# Fitting a minibinder to a nuclear transport factor 2 family protein

The binder covers a surface where a helix of the target lies beside its beta strands, exposing hydrophobic side chains and backbone groups among charged residues. The target is a nuclear transport factor 2 family protein from Pseudomonadota, and the binder is a helical minibinder of 69 residues. All structures and outcomes here are computed predictions, not laboratory measurements.

Target sequence: MNEKPSTALNEALRSQISVADEQRVVALISGDRTALEGILSDELVYVHSSGREETKELYINRILEGMYDYRSFVTTRRELRVQGDLVLDNGDADIDIVVNGTMREIASRFLMVWRNEEGNWRLFRFHGVSIARETTSQ

Starting binder: GKSRKEIVAEAKVKQLRAVLPPVLAKLKRNPGSLVLAARAMELLKQLAENIRTAKREKRKRKKREAAER

The predicted pose of the binder on its target:
Amino acid sequence: MNEKPSTALNEALRSQISVADEQRVVALISGDRTALEGILSDELVYVHSSGREETKELYINRILEGMYDYRSFVTTRRELRVQGDLVLDNGDADIDIVVNGTMREIASRFLMVWRNEEGNWRLFRFHGVSIARETTSQ
Amino acid sequence: GKSRKEIVAEAKVKQLRAVLPPVLAKLKRNPGSLVLAARAMELLKQLAENIRTAKREKRKRKKREAAER
């Protein structure tokens, strides 16, 4: 069970997950097969806001083929919870992606699950849904 | 405080700055690759657009702040 007094541990873990997620986003935008292979778990299940579900190989291939052209992935809120060798990463992100030539600007509410695999944090699960943005912001 | 547009544009600039060096290194090793050249051009275009956005939003914020004096 998580408790409040573990501030120093939470900061180190938060830093590790932040670094892993930055590596993931760089790999997505650059379309780097080796980087993608290294940051994604072999057991990845990725569920897009459309409901489309992909395994690691299919997801990577769609990026490399240009079906998914990630332009940015900006996490704007994140809450982390540790469960054994997993970190549950709930948050919001603004995702700019070109899908089959069509630009999509997605406000996503996500769950990411990171798994420690032999000392490396890898993305084990992604589930995102689209949410509405507040329309009156300046 | 910073608008959401300013925050997001700054984050995009940070991401693009991290992505460009490895892409440019690949292009340098494969100078005839139209795919890599097109990718690099698109990334530079996005970088410029987001720098402009971040600068515009900063100017709006400074103008708002000055008007409050």

Each variant is made from, and compared with, the working design, meaning the best binder so far. Mutations are always in the binder.

## Variant 1

Gln15 changes to Val and Lys26 to Asn, both in the first helix. Gln15 rests against target Val25 and Ile29 and hydrogen-bonds to the Phe73 backbone, while Lys26 grazes target Asp32.

The pair is predicted to destabilize the complex and is dropped. No reliable pose emerges, perhaps because valine's side chain cannot make that hydrogen bond.

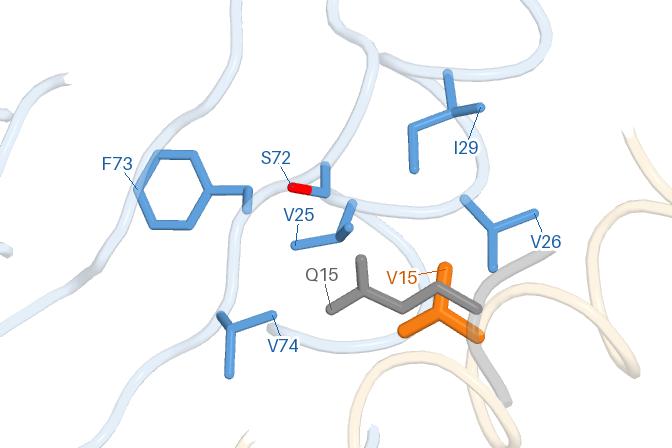
Gln15 to Val near target Val25, Ile29 and Phe73, with the old side chain gray, the new one orange and target residues blue. Dashes in these pictures mark polar contacts in a single prediction; only those that persist from model to model count as bonds in the text.

## Variant 2

Gln15 to Trp replaces the same hydrogen-bonding residue, and Glu42 to Leu replaces a second-helix residue salt-bridged to target Arg71.

Strong destabilization is predicted, and the binder cannot be placed with confidence. Tryptophan may be too bulky here, and leucine cannot pair with a charge.

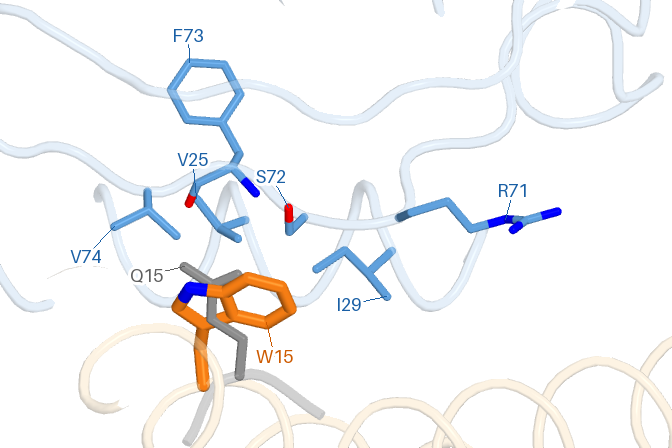
Gln15 to Trp beside target Val25, Ile29 and Phe73.

## Variant 3

Val19, nestled against target Val26, Ile29 and Ser30, changes to Leu. Glu42, the partner of target Arg71, changes to Gln.

This variant is predicted to destabilize the complex. Its pose is uncertain, and either the longer leucine or the lost charge could be responsible.

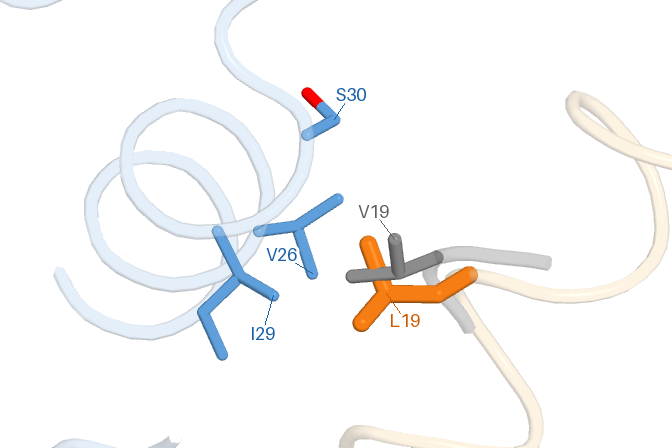
Val19 to Leu with target Val26, Ile29 and Ser30.

## Variant 4

Leu16 to Tyr alters a first-helix residue that has no consistent contact with the target.

The mutation is predicted to stabilize the complex and joins the working design. Tyr16 hydrogen-bonds to the backbone of target Arg71, probably through its hydroxyl, a group leucine lacks.

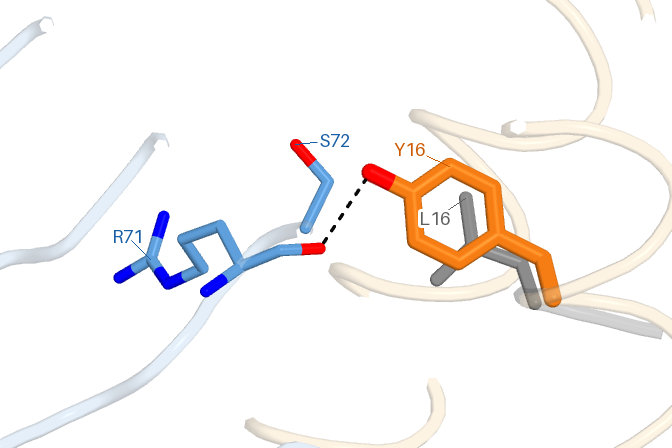
Leu16 to Tyr beside target Arg71 and Ser72.

## Variant 5

Val19 changes to Ile and Val23 to Pro. Val19 covers target Val26, Ile29 and Ser30, whereas Val23 only brushes Ser30.

The prediction is a destabilized complex, so neither is kept. Ile19 no longer packs against target Ser30, Pro23 makes no lasting contact, and binder Arg39 loses its hydrogen bond to the target's Ile29 backbone. Proline may distort the first helix, or isoleucine may fit less neatly.

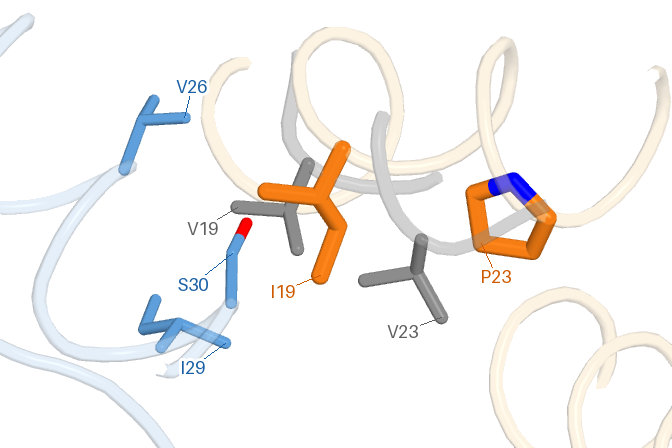
Val19 to Ile and Val23 to Pro near target Val26, Ile29 and Ser30.

## Variant 6

Lys5, a first-helix residue without a regular partner on the target, changes to Arg.

Predicted stability is essentially unchanged, and the working design keeps lysine. Arg5 finds no partner either, which would explain the indifference.

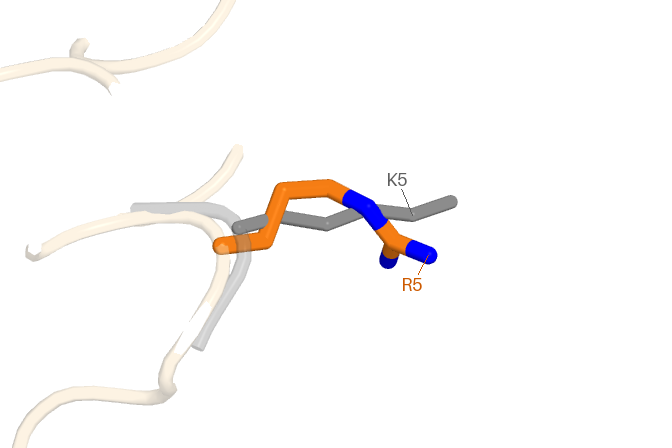
Lys5 to Arg, with no target residue close enough to draw.

## Variant 7

Arg4 changes to Glu and Gln15 to Val. Arg4 lies against target Thr76 and forms a salt bridge with Asp94, while Gln15 touches target Val25, Ile29 and Phe73.

Together they are predicted to destabilize the complex. Glu4 just reaches Thr76 and Val15 retains only Val25, although binder Lys14 gains packing against target Glu22. Losing both a salt bridge and a backbone hydrogen bond probably outweighs that gain.

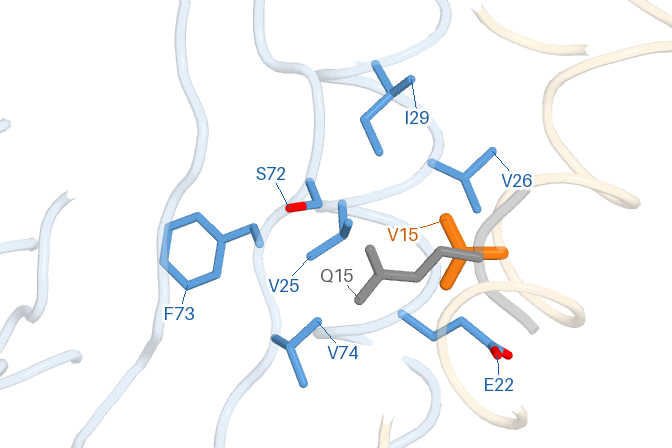
Gln15 to Val among target Glu22, Val25, Ile29 and Phe73.

## Variant 8

Lys12 changes to Arg and Val19 to Asn. Lys12 lies across target Ser72 and Val74 and pairs with Asp96, while Val19 sits on the target helix.

A large destabilization is predicted. Arg12 keeps the salt bridge but loses the packing, and Asn19 holds only target Ile29. Charge alone may be insufficient at position 12, and polar asparagine probably suits the largely hydrophobic patch poorly.

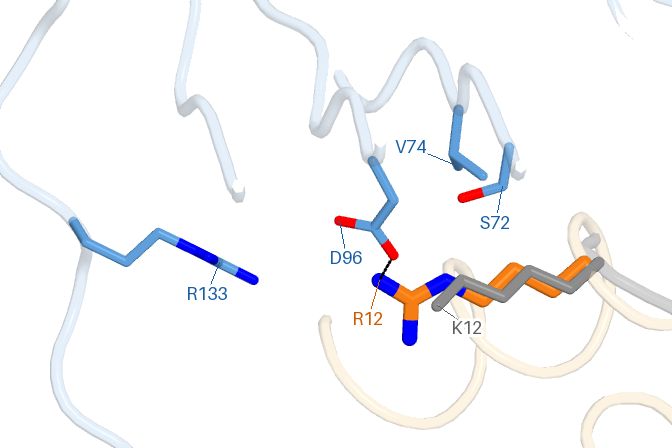
Lys12 to Arg with target Ser72, Val74 and Asp96.

## Variant 9

Ala11, which rests on target Val74, changes to Gly. Arg39, which reaches from the second helix to the backbone of target Ile29, changes to Gln.

The combination is predicted to stabilize the complex, and both mutations are carried forward. Gly11 only skims Val74, Gln39 lightly touches target Ile29 and Ser30, and binder Val8 gains packing against target Asp94. These mostly lighter contacts do not readily explain the improvement.

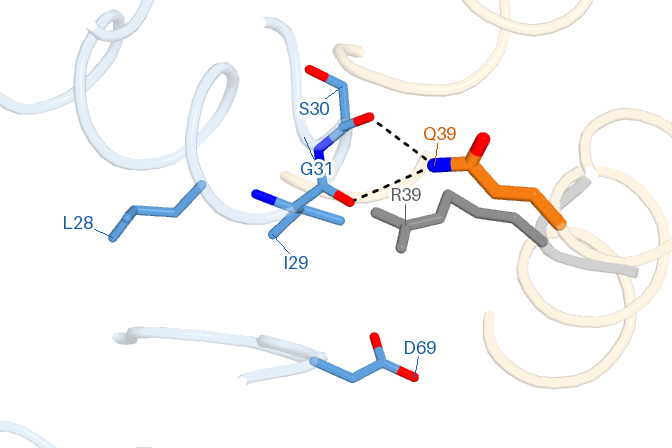
Arg39 to Gln near target Ile29, Ser30 and Asp69.

## Variant 10

Arg4 to Gln and Lys12 to Leu replace the residues salt-bridged to target Asp94 and Asp96, respectively.

They are predicted to destabilize the complex severely. The binder adopts a different pose, with Gln4 at target Leu86 and Arg115, and Leu12 at target Leu111 and His127. This suggests that the two positive charges help position the first helix.

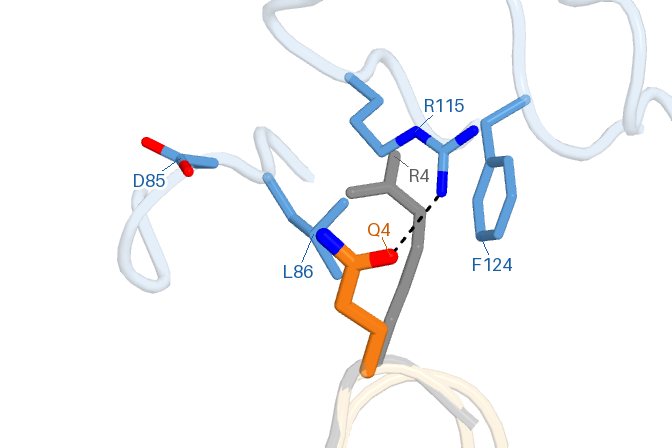
Arg4 to Gln near target Leu86 and Arg115, with the old binder laid onto the new pose.

## Variant 11

Gln15 changes to Asn and Tyr16 to Phe. The old residues hydrogen-bond to the target backbone at Phe73 and Arg71, respectively.

Destabilization is predicted, and the working design stands. In an altered pose, Asn15 makes only glancing contacts and Phe16 lies against target Val26. Both hydrogen bonds are gone, possibly because removing the tyrosine hydroxyl frees the helix to move.

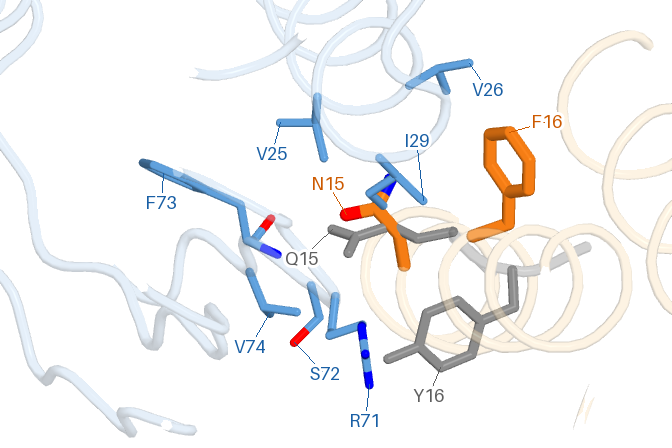
Gln15 to Asn and Tyr16 to Phe with target Val26, Arg71 and Phe73.

## Variant 12

Lys5 changes to Arg and Gln15 to Asn. Lys5 still lacks a partner, while Gln15 contacts target Val25, Ile29 and the Phe73 backbone.

This pair is predicted to stabilize the complex greatly, and both enter the working design. Asn15 keeps the Ile29 packing and the Phe73 hydrogen bond. Binder Ala18 now meets target Glu22, which loses its salt bridge to binder Lys14.

Since Arg5 alone was neutral earlier, the shorter amide is the likelier contributor. The contrast with variant 11 suggests that it depends on having Tyr16 beside it.

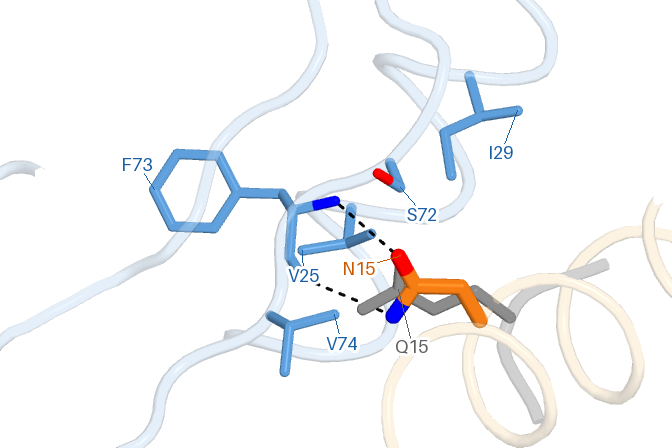
Gln15 to Asn beside target Val25, Ile29 and Phe73.

## Variant 13

Lys12, in contact with target Ser72 and Asp96, changes to Arg. Ala18, against target Glu22, changes to Val.

The complex is predicted to be much less stable. Arg12 keeps only its salt bridge, Val18 meets target Val26, and the pose shifts. Despite new contacts elsewhere, binder Tyr16, Val19 and Lys26 lose their interactions with target Arg71, Val26 and Asp32, respectively. Either larger side chain may displace the helix.

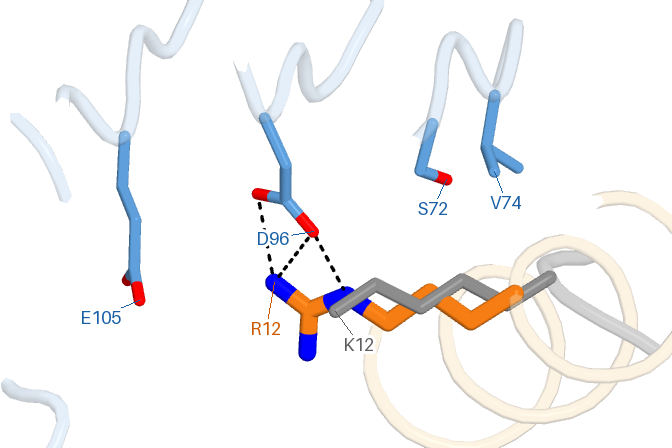
Lys12 to Arg near target Ser72, Val74 and Asp96.

## Variant 14

Arg4 to Glu and Lys12 to Asp reverse the charges paired with target Asp94 and Asp96.

The reversals are predicted to destabilize the complex sharply, leaving no dependable pose. Repulsion between acidic side chains is a likely cause.

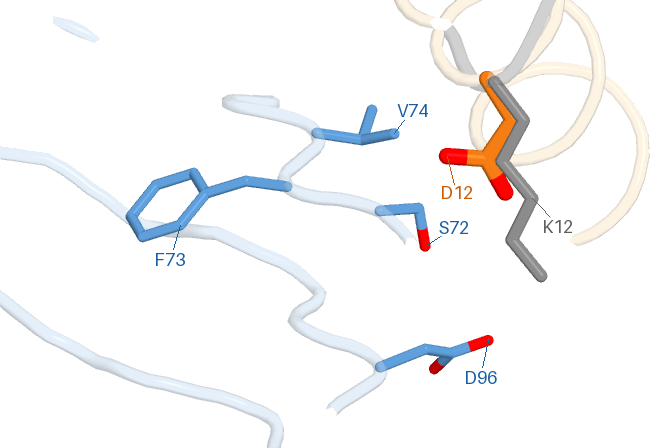
Lys12 to Asp near target Ser72 and Asp96, with the variant laid onto the earlier design's pose.

## Variant 15

Arg4 changes to Pro and Gly11 to Ala. Arg4 pairs with target Asp94, close to the like-charged Arg133, and Gly11 skims target Val74.

Marked destabilization is predicted, with no trustworthy placement. Proline cannot form the salt bridge and may disturb the helix, while the restored methyl group at position 11 could also matter.

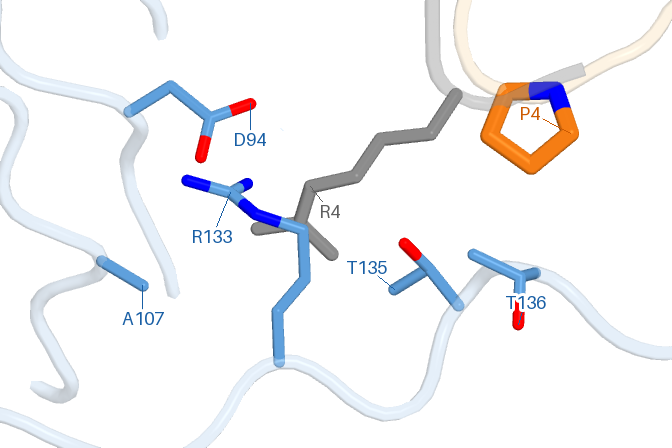
Arg4 to Pro with target Asp94 and Arg133.

## Variant 16

Arg5 to Lys and Gln39 to Arg restore two starting residues. Arg5 has no persistent target contact, and Gln39 by now hydrogen-bonds to the backbone of target Ser30.

Reverting them is predicted to destabilize the complex. Lys5 stays unpaired, while Arg39 bonds to the target's Ile29 backbone and leans on Ser30. The contacts offer no clear explanation.

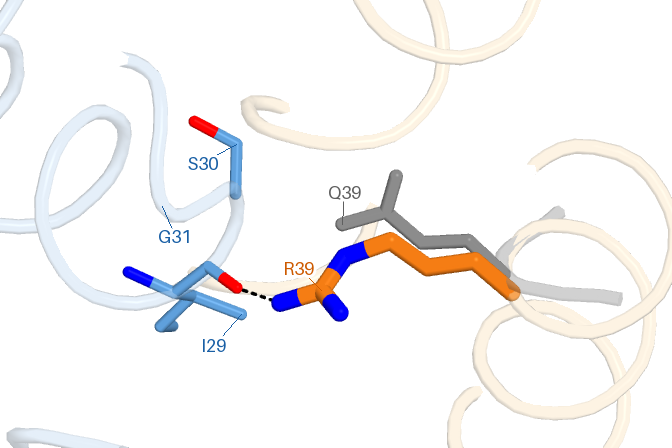
Gln39 to Arg beside target Ile29, Ser30 and Gly31.

## Variant 17

Arg4, the partner of target Asp94, changes to Ile, and Gly11, beside target Val74, changes to Ala.

The variant is predicted to destabilize the complex heavily, and its pose is unresolved. Isoleucine suits a helix better than proline, so the lost charge or the alanine is the likelier shared cause.

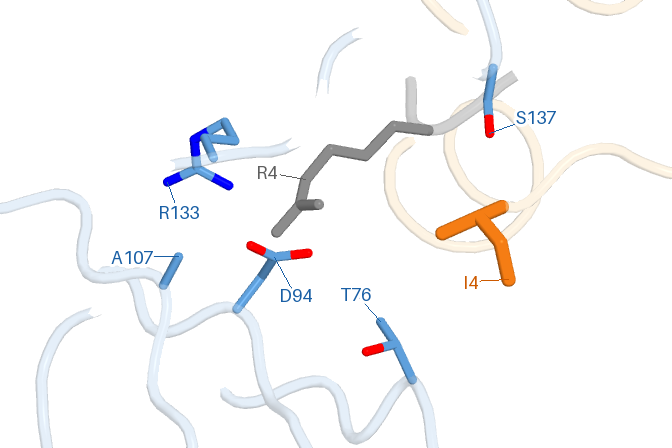
Arg4 to Ile near target Thr76, Asp94 and Arg133.

## Variant 18

Arg4 changes to Asp and Gly11 to Ala, at the same contacts with target Asp94 and Val74.

Predicted stability falls steeply, and no convincing pose appears. Asp4 would probably repel Asp94, though its effect cannot be separated from the alanine's.

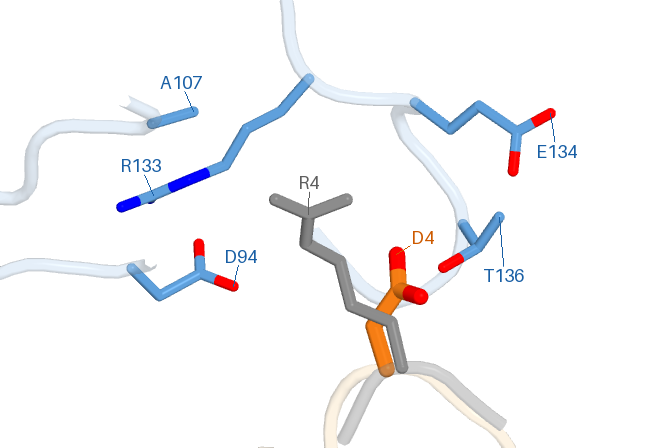
Arg4 to Asp near target Asp94 and Arg133, with the variant laid onto the earlier design's pose.

## Variant 19

Leu43 to Asn alters a second-helix residue in faint contact with target Ile29.

This single mutation is predicted to destabilize the complex strongly and is discarded. Asn43 has no sustained target contact. So small a contact loss hardly explains the result, and leucine may instead support the binder's own fold.

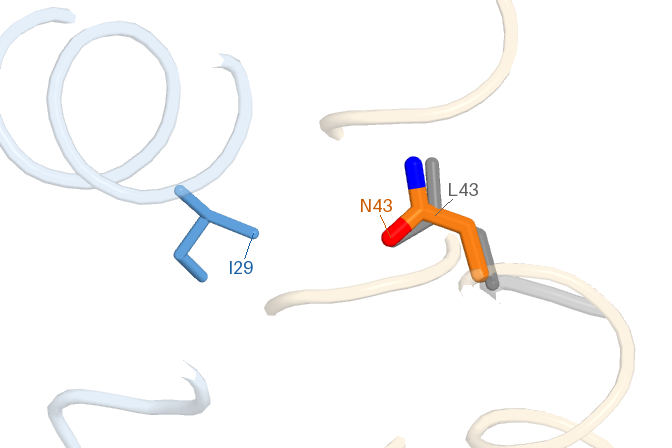
Leu43 to Asn beside target Ile29.

## What this target wants from a binder

The best design is variant 12, predicted to form a far more stable complex than the starting binder. It carries Lys5 to Arg, Ala11 to Gly, Gln15 to Asn, Leu16 to Tyr and Arg39 to Gln.

Final binder: GKSRREIVAEGKVKNYRAVLPPVLAKLKRNPGSLVLAAQAMELLKQLAENIRTAKREKRKRKKREAAER

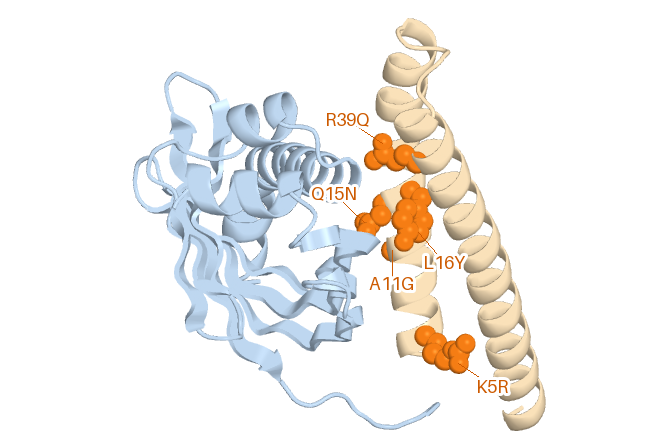
The final complex, with the target pale blue, the binder pale orange and side chains that differ from the start as orange spheres.

The predictions favor an interface carried mainly by the binder's first helix. Its positive Arg4, Lys12 and Lys26 pair with target Asp94, Asp96 and Asp32. Its compact nonpolar Ala18 and Val19 fit against the target helix, and Val8 rests on target Asp94.

They also favor neutral polar side chains that reach the target's backbone: binder Asn15 to Phe73, Tyr16 to Arg71 and Gln39 to Ser30. Leucine is preferred to asparagine at binder position 43. Gly11 belongs to the favored combination, although it is never tested alone.

The predictions argue against acidic or uncharged residues at binder positions 4 and 12, arginine at 12, valine or tryptophan at 15, larger or polar residues at 19, and proline in the first helix. These cautions all come from paired mutations, so each residue's share remains uncertain.